A minibinder against a Corynebacterium DoxX family protein

The surface covered by this binder was mostly helical and rich in nonpolar side chains, with several lysines and arginines and a loop at the target's N-terminus. The target was a DoxX family protein from Corynebacterium, and the binder was a 63-residue chain that laid two helices against it.

Target sequence: MRLNKNVLPTALITMGTLHFLRAKTFESIVPPQLPGSPRLYNFASGAWEIATGYLLTDRATRESGGASAAALFLAVWPANMYHAWIERDARWPKKLYHIIRLPLQIPLIRYAWKIAQGRA

Starting binder: QHPPSEYEQEEAAEVLLMTLMQAAYIIRDILEAEDGSSEEEKKEEARLILSITIATAAAQVDV

Structure prediction before any mutation:
């Protein structure tokens, strides 16, 4: 069994598409402290994910896609940290998800940056 | 070009793992949300996202 080189664009296009197909679900996840509309944040991040995935599928634009993915992952990381903070007293399974998920984003950012440098 | 290597397979596996974890996170958040949705609506959404996640993971694997 072998993973192909389109794992990242496939994941991003799928998640970005879900932002439009299940907008109500993703709007409910947007932190209410953010200025502006949850709908705007959802549509903007969904579009960003799809565009980044598309850039990653083409050899001519793969490096730009990597940079875009790294920026995207960095942009959403503080929101995930905030979500983990407000759920810090949750039951163990939910707390465990946040504890594992936050540091796992570091290797994801590194991978996207390697692509941006033409190294992956 | 970048020929496949052990590093690329490990990084691809990290993406797959993150895909699965993010899906599990979203499914759990849907099921636990207090947004006025009925329990059946929540289960239906969770099933759809799970199905899409499985299809995505299958598309990431060469057989």
């Amino acid at each position: 069994m072998r993973l192909n080189k389109n794992v990242l664009p496939t994941a991003l296009i799928t998640m970005g598409t879900l932002h439009f197909l299940r907008a109500k679900t993703f709007e409910s996840i947007v932190p209410p402290q953010l200025p502006g509309s949850p709908r705007l944040y959802n549509f903007a991040s969904g579009a960003w994910e799809i565009a980044t995935g598309y850039l990653l599928t083409d050899r001519a634009t793969r490096e730009s896609g990597g940079a875009s993915a790294a920026a995207l992952f960095l942009a959403v990381w503080p929101a995930n940290m905030y979500h983990a903070w407000i759920e810090r007293d949750a039951r163990w399974p939910k707390k465990l998800y946040h504890i594992i998920r936050l540091p796992l984003q570091i290797p994801l950012i590194r991978y996207a940056w390697k692509i941006a440098q033409g190294r992956a | 070009q970048h020929p496949p290597s052990e590093y690329e397979q490990e990084e691809a596996a990290e993406v797959l793992l993150m895909t699965l974890m993010q899906a599990a996170y979203i499914i759990r958040d849907i099921l636990e949300a207090e947004d006025g949705s009925s329990e059946e609506e929540k289960k239906e959404e969770a099933r759809l996202i799970l199905s899409i996640t499985i299809a995505t993971a299958a598309a990431q694997v060469d057989v």

At the start, the binder's first helix touched both the target's N-terminal region and residues from H83 to K114. Its second helix and tail lay along residues from target M1 to R22. All structures and binding effects described here were predicted by computation, and none was measured in a laboratory. Each variant changed only the binder, and was built on and compared with the best design so far.

1. I52Q, in the second helix, scored below the starting design. The isoleucine had only grazed target T14 and L18, and with glutamine the binder could not be placed reliably. A polar amide may have been a poor neighbour for the target's leucine, but no dependable contacts were available to check that inference.

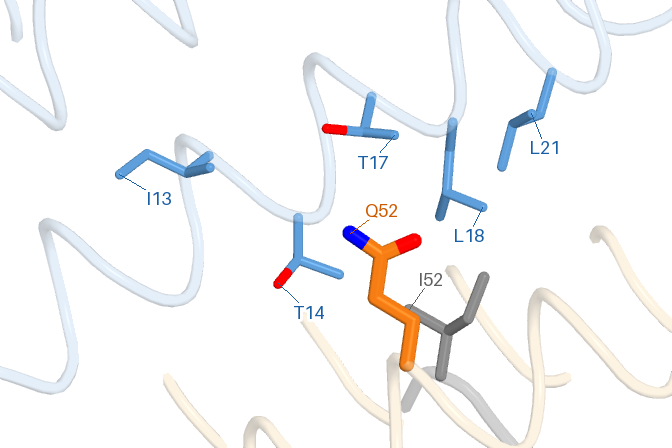
Binder change I52Q near target T14 and L18, with the old side chain gray, the new one orange and target residues blue. These views use one predicted model apiece and draw its polar contacts as dashes; the text counts only contacts that most of the models share.

2. I30N and Q60H together were predicted to bind worse than the start. Binder I30, in the first helix, had no steady partner, whereas Q60, in the second, had hydrogen-bonded to target N4 and V7 and rested against V7 and T10. The variant's position on the target was uncertain, and neither change could be blamed alone.

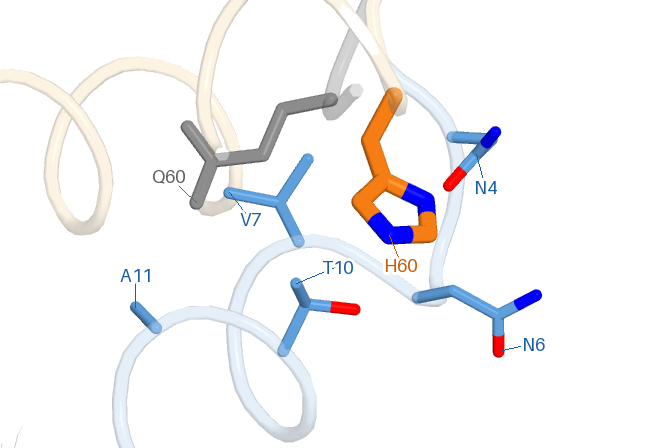
Binder change Q60H beside target N4, V7 and T10.

3. E44L, in the second helix, also scored below the start. The glutamate had made no lasting contact with the target, and the leucine variant gave no trustworthy arrangement, so contacts did not explain the result.

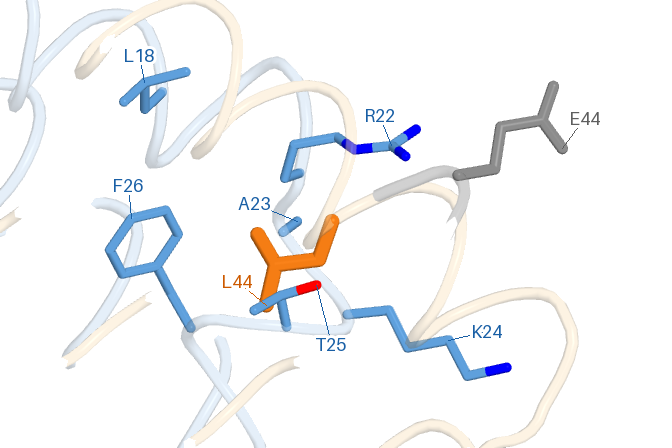
Binder change E44L, laid onto the earlier design's pose, near target R22, K24 and F26.

4. T19F, in the first helix, scored far above the start and was carried forward. Threonine had scarcely reached target A11, while phenylalanine packed against A11, T14 and M15. The large ring probably filled a mostly nonpolar space that threonine had left open. Elsewhere, binder I26 gained contact with target L18 and R22, and binder D29 with target T25, although salt bridges to target K5 and K94 were lost.

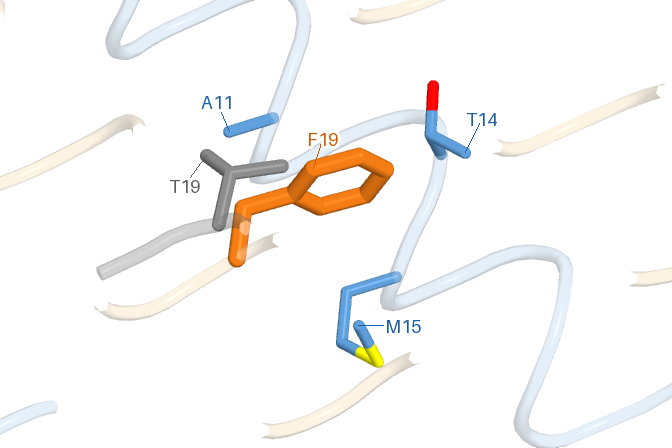
Binder change T19F with target A11, T14 and M15.

5. With Q60V, the binder was predicted to bind better than the best design so far, and the change was kept. Valine preserved the backbone hydrogen bonds to target N4 and the packing against V7 and T10, giving up glutamine's hydrogen bond to the V7 backbone. A compact nonpolar side chain apparently suited this spot. Nearby, binder D62 gained a hydrogen bond to target N4.

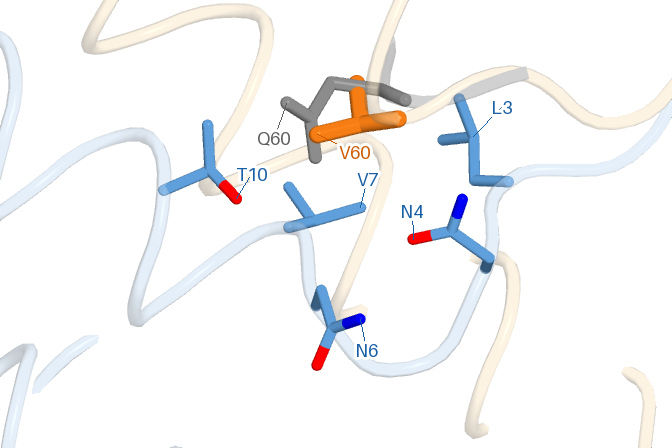
Binder change Q60V beside target N4, V7 and T10.

6. Y7E and A12G, both in the first helix, scored above the best design so far and were retained together. Tyrosine had lacked a steady partner, while glutamate formed a salt bridge with target K114. Glycine gave up most of alanine's contact with target L3 and V7. The new charge pair was a plausible source of the gain, but neither change was tried alone.

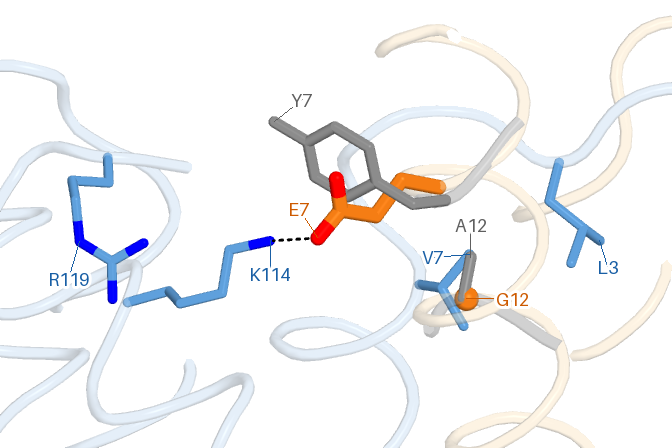
Binder changes Y7E and A12G with target L3, V7 and K114.

7. The pair Q9A and E45V was predicted to bind far worse. Binder Q9, in the first helix, had lain against target R2 and L3 and hydrogen-bonded to the L3 backbone. Binder E45, in the second, had formed a salt bridge with target R22. Neither replacement could supply those polar interactions, and no reliable complex emerged. Their separate costs remained unknown.

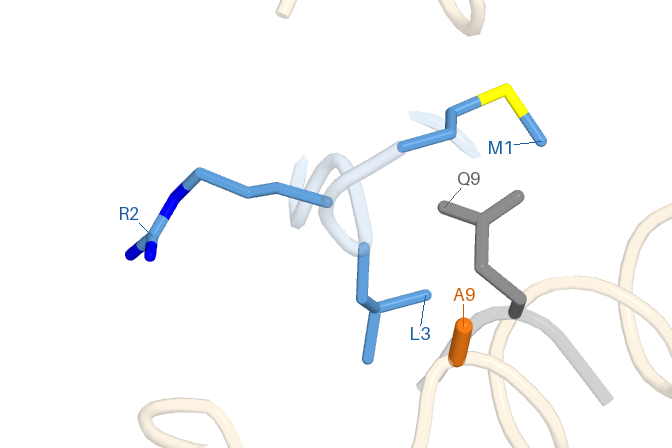
Binder change Q9A near target M1, R2 and L3.

8. V60F scored far below the best design so far. Phenylalanine kept valine's contacts with target N4, V7 and T10 and added A11, while binder I52 lost its packing against target L18. The ring may have been too bulky for the second helix to sit properly, despite its longer reach.

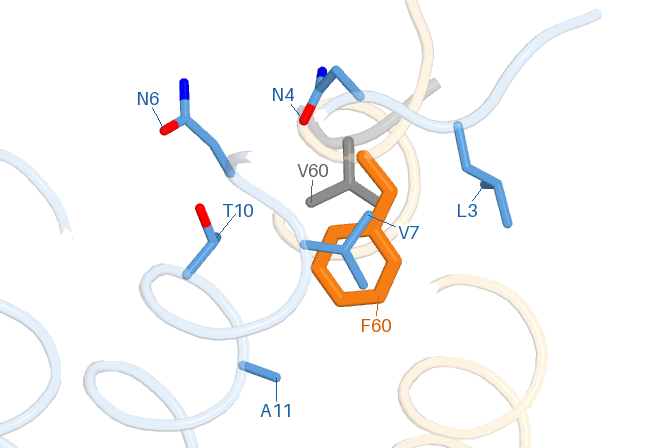
Binder change V60F beside target N4, V7, T10 and A11.

9. D62E, in the tail, scored about level with the best design so far and was not adopted. Both acids made a backbone hydrogen bond with target R2 and touched N4, and the longer glutamate also leaned on R2. A bond between backbones needs no particular side chain, which may explain the tolerance.

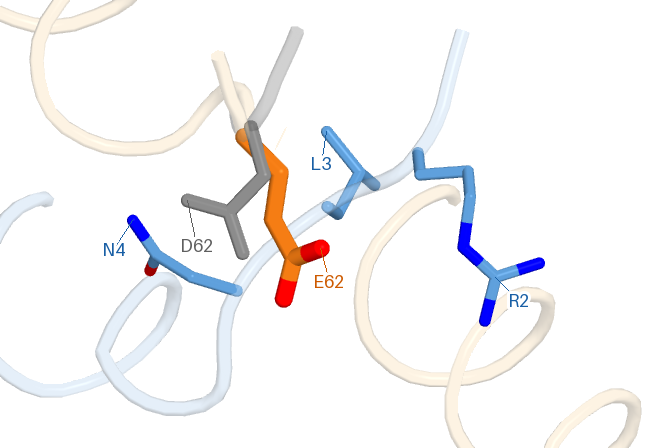
Binder change D62E with target R2, L3 and N4.

10. V61M, also in the tail, left predicted binding about the same, so valine stayed. Valine had packed against target M1, whereas methionine only brushed R2, L3 and N4. This suggested that the contact with target M1 contributed little.

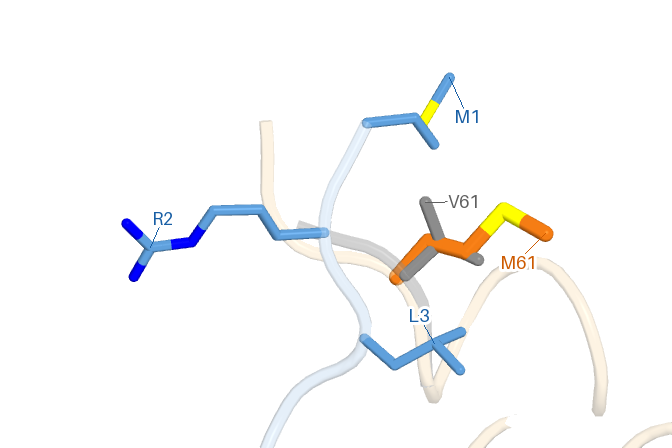
Binder change V61M near target M1, R2 and L3.

11. E11D, in the first helix, scored on a par with the best design so far and was set aside. The shorter aspartate kept the salt bridge to target K114 and the contact with Y111, and added a salt bridge to R110. Either acid seemed to serve beside these positive charges.

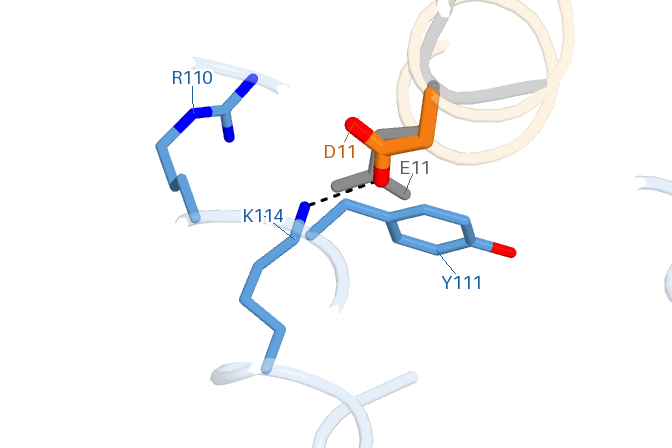
Binder change E11D with target R110, Y111 and K114.

12. Q9I with L17M, both in the first helix, scored far below the best design so far. Methionine met target L104 as leucine had. Isoleucine, however, hardly reached target L3, and lacked glamutine's hydrogen bond and its contact with target R2. The contacts pointed to position 9, although this pair could not establish that.

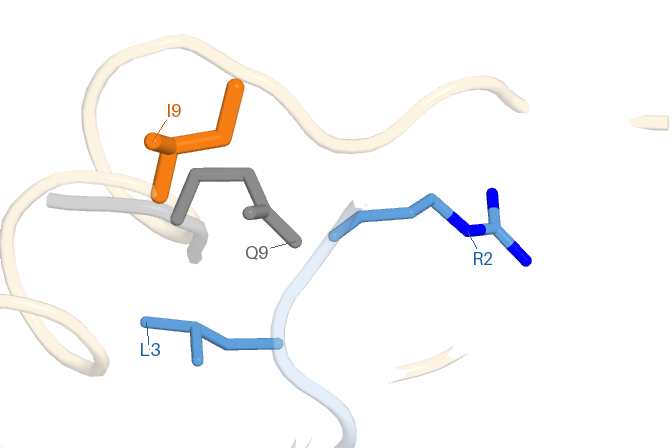
Binder change Q9I beside target R2 and L3.

13. Combining I26M in the first helix with A33L in the following loop gave a variant predicted to bind worse. Methionine touched the same target residues as isoleucine, L18, R22 and F26, and position 33 still only skimmed R22. However, binder Y25 and D29 lost packing against target T25, as did binder I52 against target L18. The fit may have shifted, through either change or both.

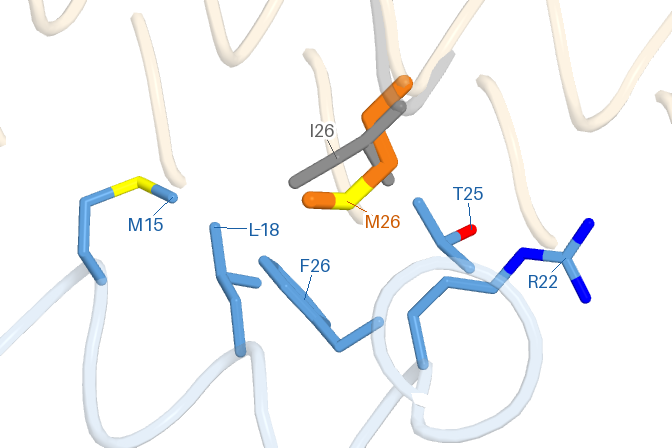
Binder change I26M among target L18, R22, T25 and F26.

14. G12Y and K43E together scored much like the best design so far, and neither was kept. Where glycine had made only glancing contact, tyrosine spread across target L3, N4, K5, V7 and Y111. Binder position 43, in the second helix, had no steady partner with either charge. The added packing brought no net gain, for reasons the contacts did not reveal.

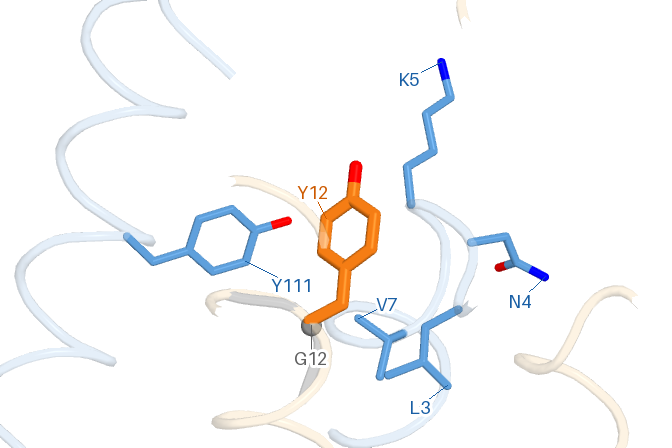
Binder change G12Y with target L3, N4, K5, V7 and Y111.

15. E14L, in the first helix, was predicted to bind about equally well and was not retained. Leucine kept glutamate's contacts with target L104 and P107 and added L108, but binder L17 lost contact with target L104. One nonpolar contact may simply have replaced another.

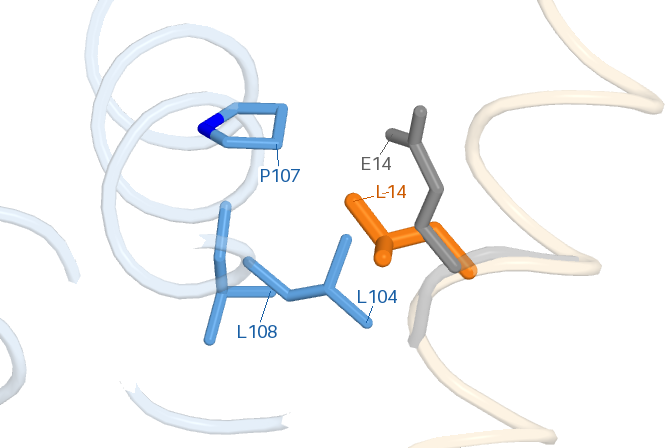
Binder change E14L beside target L104, P107 and L108.

16. A59S, late in the second helix, made no clear difference to predicted binding, and alanine remained. Both residues hydrogen-bonded to target N4 through their backbone, so the added hydroxyl apparently offered nothing useful.

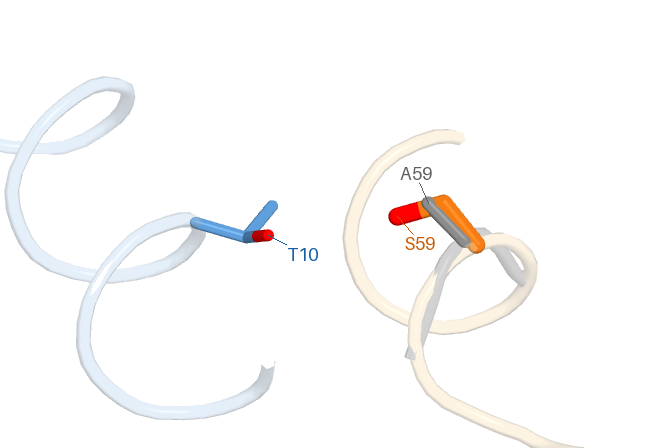
Binder change A59S near target T10.

17. Q9L was predicted to bind far worse than the best design so far. Leucine held no steady contact, losing both the packing against target R2 and L3 and the hydrogen bond to the L3 backbone. This change isolated position 9 and agreed with the earlier alanine and isoleucine variants. Because leucine is close to glutamine in size, the missing amide was the likely cause.

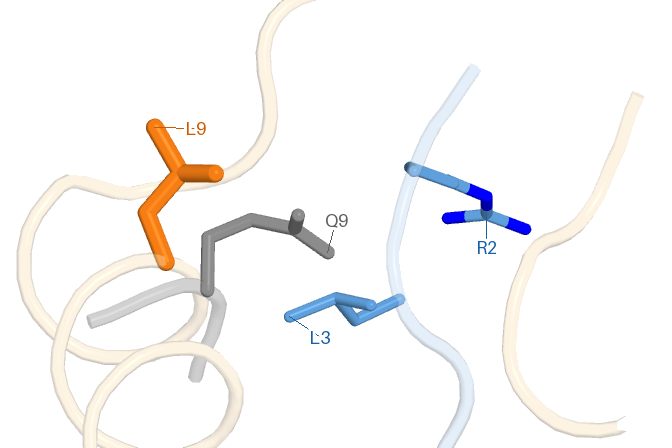
Binder change Q9L beside target R2 and L3.

The best design overall was variant 6, which carried Y7E, A12G, T19F and Q60V. It scored far above the start, and its interface was predicted with confidence.

Final binder: QHPPSEEEQEEGAEVLLMFLMQAAYIIRDILEAEDGSSEEEKKEEARLILSITIATAAAVVDV

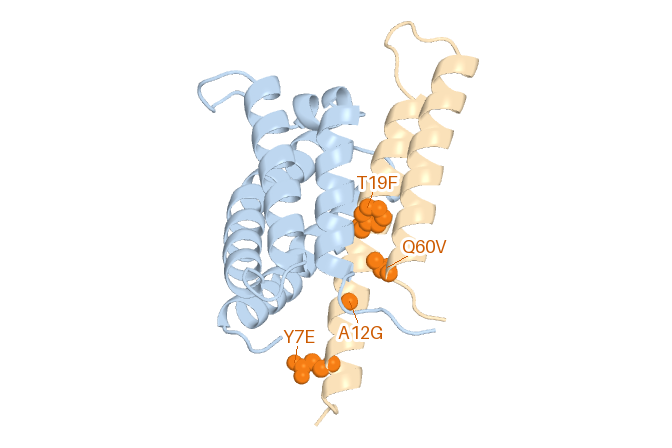
The whole final complex, with the target pale blue, the binder pale orange and side chains that differ from the start as orange spheres.

Against this target, the predictions most clearly favored phenylalanine at binder position 19, against target A11, T14 and M15, compact valine at 60, against target V7 and T10, and glutamine at 9, bonded to the target's L3 backbone. The favored design also placed acids at 7 and 11 beside target K114, and at 29 and 45 beside target R22, though their individual worth was not established. Binder V15, M18, M21, Y25 and I26 supplied further packing, with Y25 also hydrogen-bonding to target H83 and E87. Of these, only I26 was varied. The backbone of binder residues 59, 60 and 62 held the target's N-terminal loop.

The predictions argued most strongly against a nonpolar residue at 9 or a bulky ring at 60, and also against glutamine at 52, leucine at 44, and I26M combined with A33L. Variants with extra contacts at 11, 12, 14 or 62 brought no gain, so the predictions favored a close match of size and chemistry at a few positions over simply touching more of the target.